Recognition of SdhE by a helical minibinder

A phenylalanine stands out among the alanines and other small residues of a helical face on SdhE, an FAD assembly factor from Hyphomicrobiales. This face and its adjoining loops form the site for a 73-residue minibinder. All complexes described here are models, and every binding outcome is a prediction drawn from them rather than a measurement.

Target sequence: MTLHDPHETRRKRLLWRATRRGIKEMDLIVGGFAAANLAGMDSDTLDAFERLLDIPDTDLLAYATNQATIPLHLKSALLEAVLVFRPDVTR

Starting binder sequence: SEDERRLRDFEAVARALFRSLRRRREAGESPASIERLRRQILRILRRAARSLFPSPAMQRRAFELALEIERRQ

The binder's first helix lays Phe10, Val13 and Leu17 against target Ala77, Leu78 and Phe33, while its Arg19 and Ser20 hydrogen-bond to the stretch from target Ala36 to Gly40. The second helix runs along target Ser76 to Asp88. All mutations are in the binder, and each mutant is compared with its parent, the best design up to that point.

With V13A, predicted affinity falls sharply. Val13 of the first helix packs against target Ala77 and Leu78, and the mutant cannot be placed on the target with confidence. Alanine lacks the two methyl branches of valine, so it probably leaves a gap over this nonpolar patch.

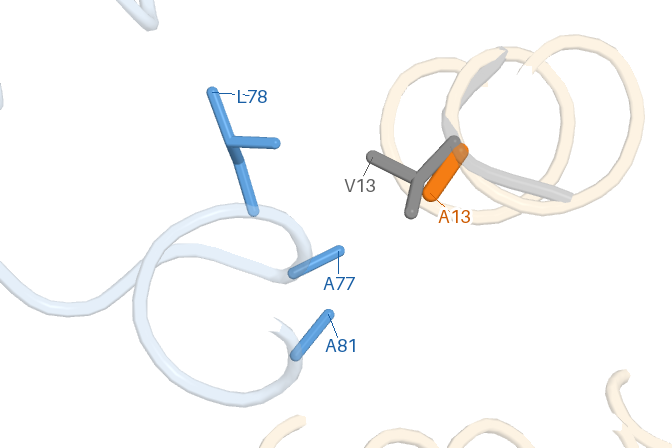
V13A laid onto the parent's pose near target Ala77, Leu78 and Ala81, with the old side chain gray, the new one orange and target residues blue. Dashes in these pictures mark polar contacts in a single prediction; the text follows the consensus of the predictions, so the two can differ.

The triple mutant A12S, L17F, R23T is expected to be a much weaker binder. In the parent's first helix, Ala12 grazes target Asp42 and Thr45, Leu17 rests on Phe33 and Asn37, and Arg23 lies against Ala39. No reliable complex emerges. A rigid ring at position 17 may crowd the target's phenylalanine, although the three mutations cannot be judged separately.

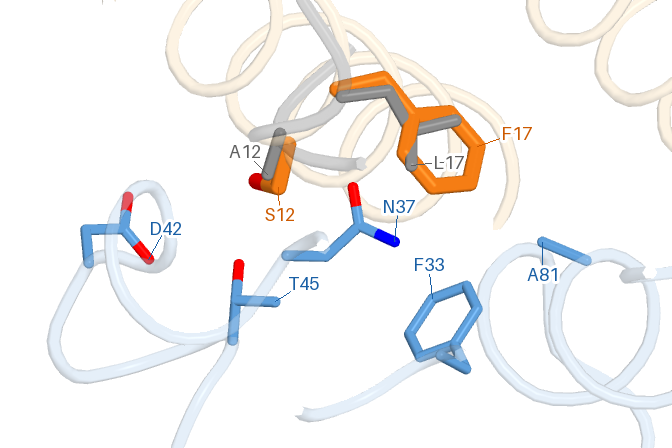
L17F and A12S with target Phe33, Asn37, Asp42, Thr45 and Ala81.

Combining S20I, R23I and S51Q gives a large predicted loss. Binder Ser20 hydrogen-bonds to target Asn37 and the Ala36 backbone, and Ser51, on the second helix, to Lys75 and Glu80. Isoleucine offers no hydroxyl, glutamine holds its polar group farther out, and the Arg23 contact with target Ala39 is also at stake. Any of these could explain why the mutant has no dependable pose.

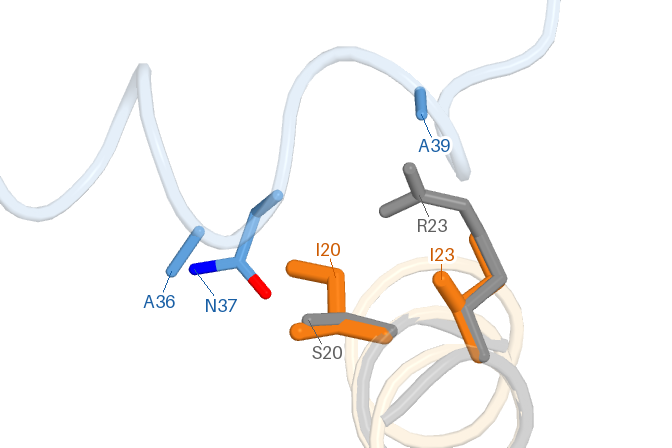
S20I and R23I laid onto the parent's pose beside target Ala36, Asn37 and Ala39.

Together, R19Q, R36K and Q40M are predicted to be strongly deleterious. Binder Arg19 and Gln40 hydrogen-bond to the backbone of target Gly40 and Arg86, respectively, and binder Arg36 forms a salt bridge with Asp88. Glutamine and lysine are shorter than arginine, and methionine has no amide. The placement becomes uncertain, perhaps because several polar links are disturbed at once.

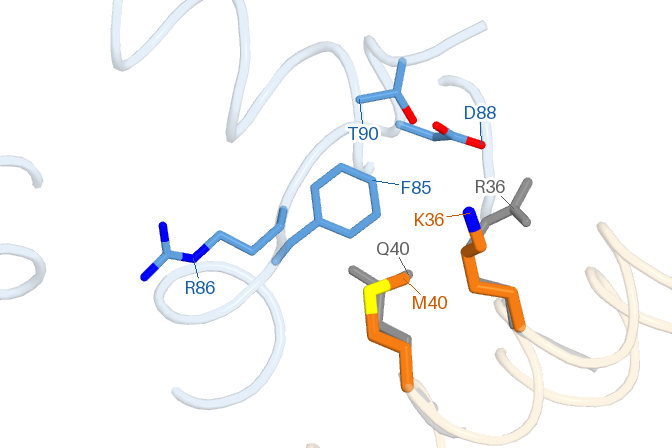
Q40M and R36K laid onto the parent's pose near target Phe85, Arg86, Asp88 and Thr90.

For R19Q, R24P and R36W, predicted affinity is much lower. Besides shortening residue 19, this mutant replaces the partner of target Asp88 with an uncharged ring. It also puts proline, which lacks a backbone NH, into the first helix where Arg24 just reaches target Ala36. The model settles on no convincing arrangement, and the cause cannot be narrowed to one mutation.

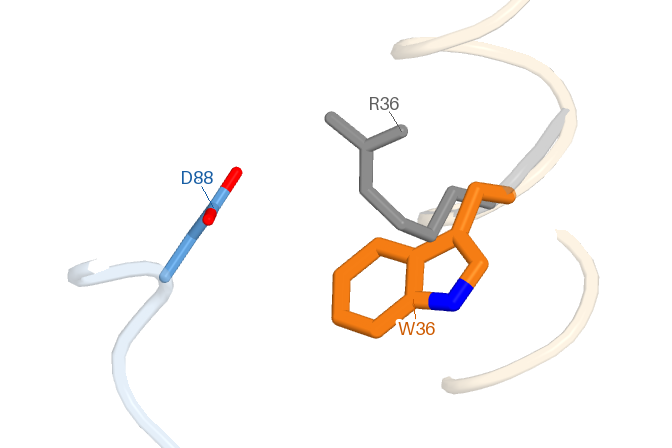
R36W laid onto the parent's pose beside target Asp88.

R24K brings a predicted gain. Where arginine only brushes target Ala36, lysine hydrogen-bonds to its backbone, and binder Ser20 trades that partner for the backbone of Asn37 and Gly40. The compact amino group may suit an exposed carbonyl here better than the broad guanidinium does. This mutant becomes the parent.

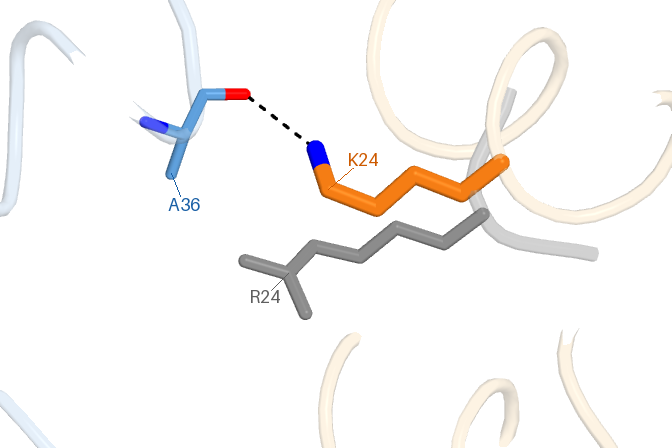
R24K beside target Ala36.

A12G is expected to make a weaker binder. Alanine and glycine both make only marginal contact with target Thr45, so the contacts do not explain the result. Glycine's flexibility may make the first helix less stable.

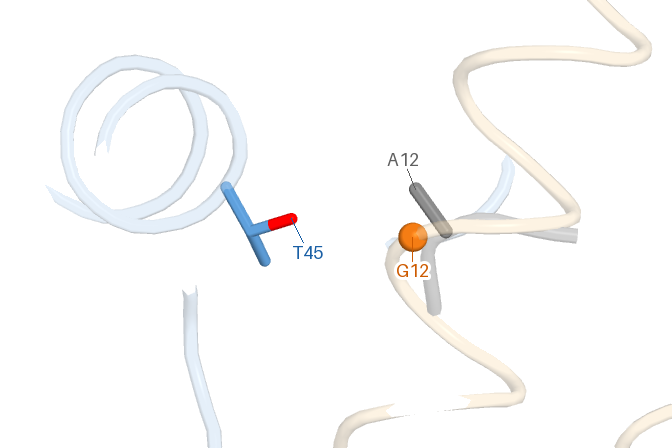
A12G beside target Thr45.

Predicted affinity drops steeply with Q40H. On the second helix, Gln40 packs against target Phe85 and hydrogen-bonds to the Arg86 backbone, whereas histidine lies against Val89. Binder Arg36 gains a bond to the Thr90 backbone and Ala16 meets target Gly40, but Lys24 loses its bond to Ala36 and Ser20 reverts to that partner. In this setting, the ring seems to unsettle contacts well beyond its own.

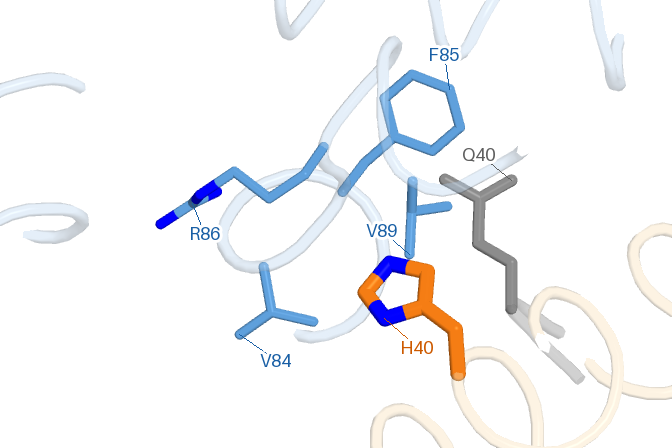
Q40H with target Val84, Phe85, Arg86 and Val89.

The set R6Q, R47K, L52A produces a large predicted loss. Binder Arg6 lies at the fringe, near target Leu72 and Lys75. On the second helix, Arg47 packs against target Val84, and Leu52 covers Ser76, Ala77 and Glu80. The mutant has no trustworthy pose. Thinner packing along this helix is a plausible cause, but no single mutation is isolated.

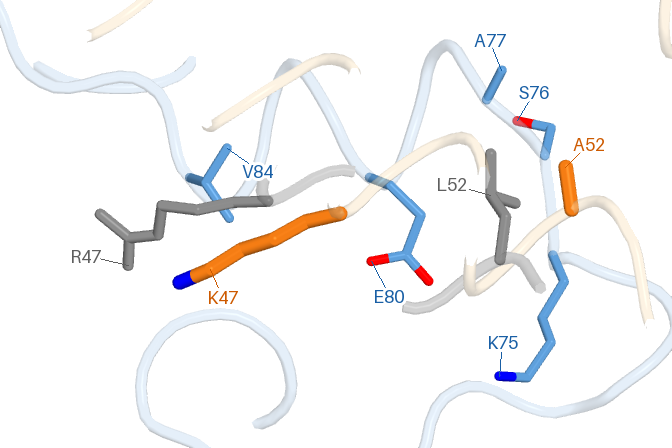
L52A and R47K with target Lys75, Ser76, Ala77, Glu80 and Val84.

A48I is predicted to be highly deleterious. Ala48 of the second helix hardly reaches target Glu80 and Ala81, while isoleucine packs on both and on Ala77. However, binder Phe10 loses Ala77, and Leu17 and Ser20 lose contacts with Asn37. The bulkier residue probably acts as a wedge, gaining local contact at the expense of the first helix.

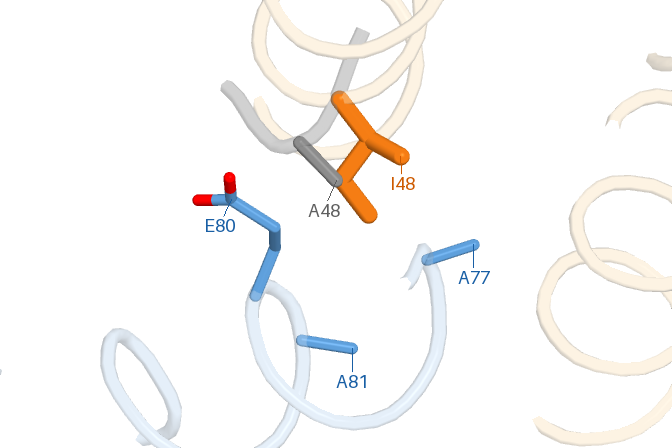
A48I against target Ala77, Glu80 and Ala81.

With Q40H, I44T and S55T together, predicted affinity rises. His40 now hydrogen-bonds to the backbone of target Val84 and packs against Val84, Arg86 and Val89. One helical turn away, Thr44 keeps isoleucine's contacts with Ala81 and Val84 but gives up Phe85. Loop residue 55 has no lasting target contact in either form. Binder Leu37 gains target Val89 and Lys24 reaches Thr90, while Leu17 leaves Asn37 and Ser20 shifts its backbone bonding to Ala36.

Since Q40H alone is predicted to be deleterious, its effect depends on its companions. The smaller threonine at position 44 may give the ring room to settle, though a contribution from S55T cannot be excluded. All three mutations pass into the new parent.

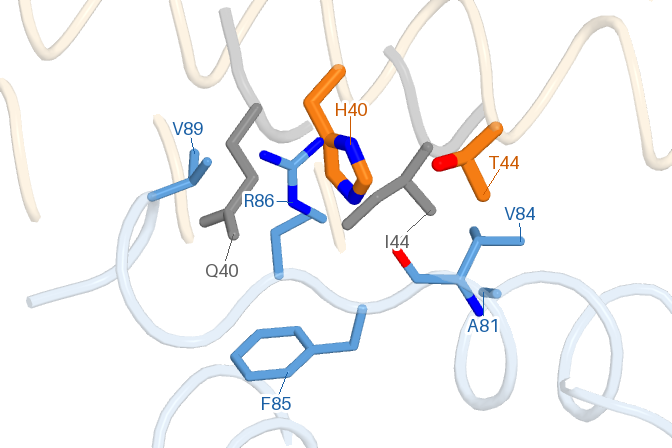
Q40H and I44T with target Ala81, Val84, Phe85, Arg86 and Val89.

The L17A mutant is expected to be a far weaker binder. Leu17 of the first helix packs on target Phe33, and without it the modeled placement is unreliable. A lone methyl group is probably too short to cover the aromatic ring.

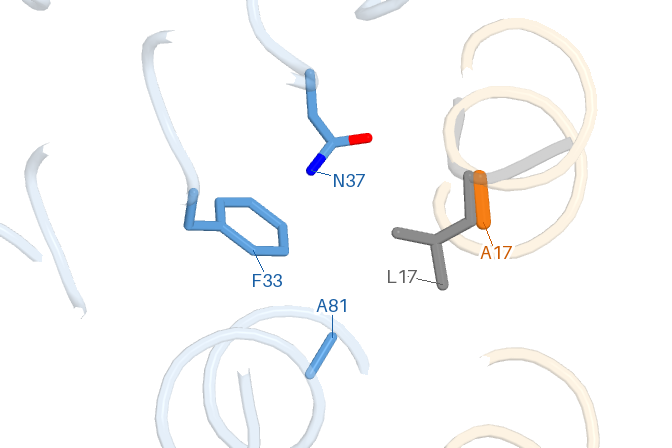
L17A laid onto the parent's pose near target Phe33, Asn37 and Ala81.

L52V is predicted to be beneficial. Near the end of the second helix, leucine touches target Lys75, Ser76 and Ala77, whereas valine touches only Ser76. Binder Ala48 now packs against Ala77, although Lys24 loses its packing on Thr90. The shorter side chain may let the helix sit closer, achieving a fit that added bulk at position 48 does not. Val52 is carried into the next parent.

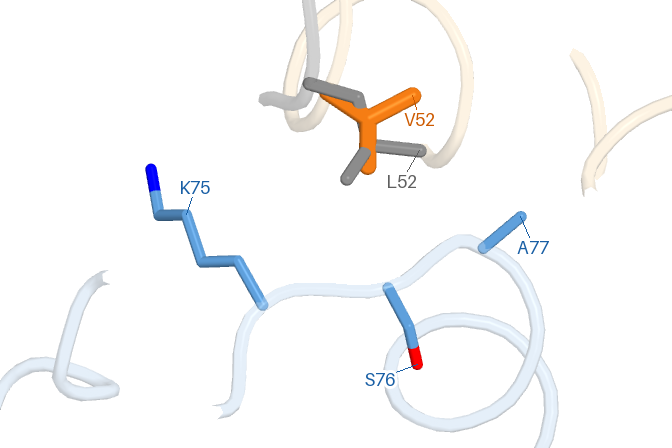
L52V with target Lys75, Ser76 and Ala77.

For P54A, the predicted loss is large. Neither residue makes steady target contact from this loop, so the interface offers no explanation. Proline may restrain the backbone just beyond the second helix.

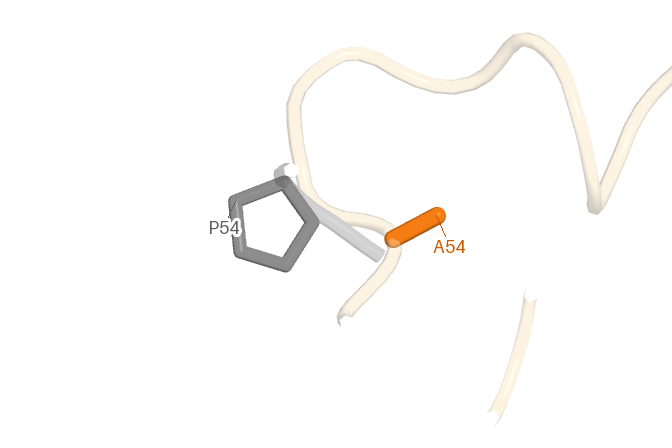
P54A, with no target residue close enough to be drawn.

Predicted affinity is far lower with L17I. Isoleucine still packs on target Phe33, but binder Ser20 loses its hydrogen bond to the Ala36 backbone. The isomers differ in where they branch, and branching next to the backbone may displace the first helix. Together with the alanine mutant, this suggests that position 17 needs both leucine's reach and its shape.

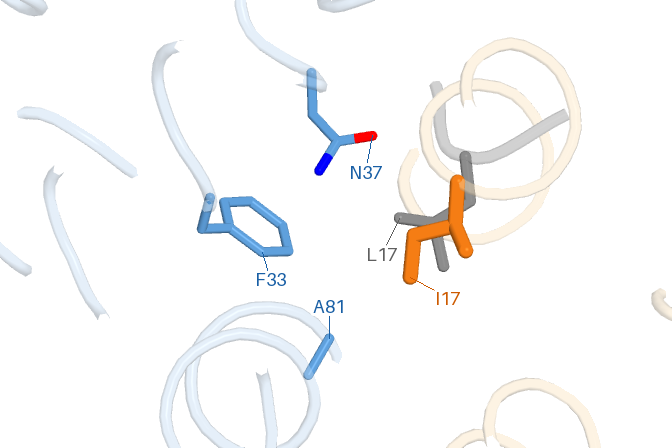
L17I with target Phe33, Asn37 and Ala81.

H40R lowers predicted affinity. Histidine packs on target Arg86 and Val89, while arginine extends along Phe85, Arg86 and Pro87 and hydrogen-bonds to the Arg86 backbone. The binder shifts, so that Leu17 and Ser20 regain target Asn37, but Ser20 loses Ala36, Ala48 loses Ala77 and Val52 loses Ser76. The new contacts apparently fail to repay the disturbed seating of the second helix.

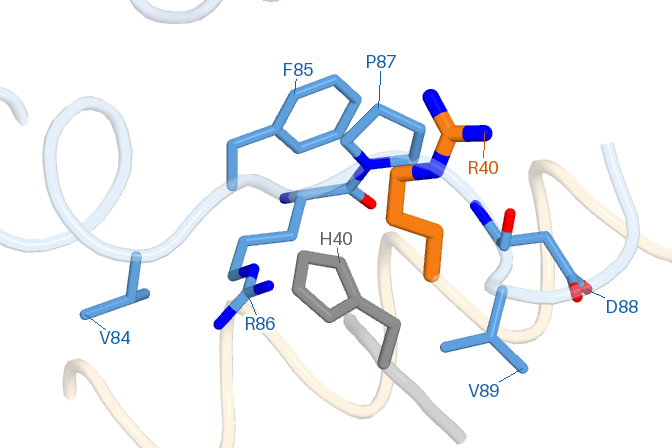
H40R with target Val84, Phe85, Arg86, Pro87, Asp88 and Val89.

The best design overall carries R24K, Q40H, I44T, L52V and S55T. It is expected to be a much stronger binder than the starting design, and its interface is modeled with confidence. In that model, binder Arg23 bonds to the target's Ala36 backbone, Lys24 bonds to the Thr90 backbone, and Glu29 forms a salt bridge with Arg91.

Final binder sequence: SEDERRLRDFEAVARALFRSLRRKREAGESPASIERLRRHILRTLRRAARSVFPTPAMQRRAFELALEIERRQ

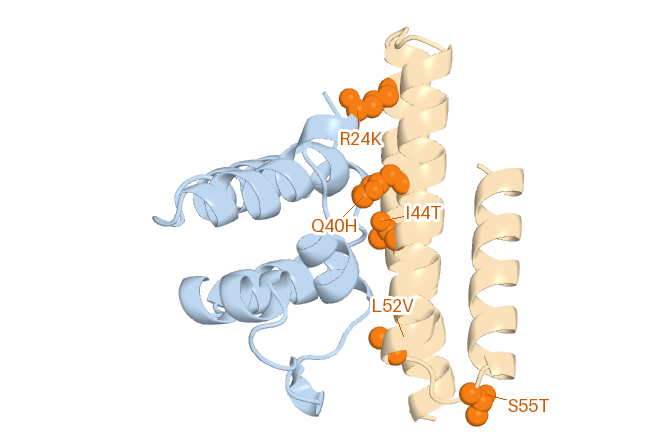
The whole final complex, with the target pale blue, the binder pale orange and side chains that differ from the start as orange spheres.

For this target, the predictions favor closely fitted nonpolar side chains on the binder's first helix: valine at 13, beside Phe10, over target Ala77 and Leu78, and leucine at 17 against Phe33. Hydrogen-bond donors at binder positions 19, 20, 23 and 24 meet exposed target backbone, with lysine preferred to arginine at 24. Along the second helix they favor modest size, with alanine at 48, valine at 52 and histidine at 40 in company with threonines at 44 and 55. Binder Arg47 and Ser51 complete the contact with target Val84 and Glu80, though neither is tested alone.

The predictions argue against trimming positions 13 or 17 to alanine, placing isoleucine at 17 or 48, and introducing histidine at 40 by itself or replacing it with arginine. They also disfavor glycine at 12 and the loss of Pro54, even though these positions have little or no contact with the target.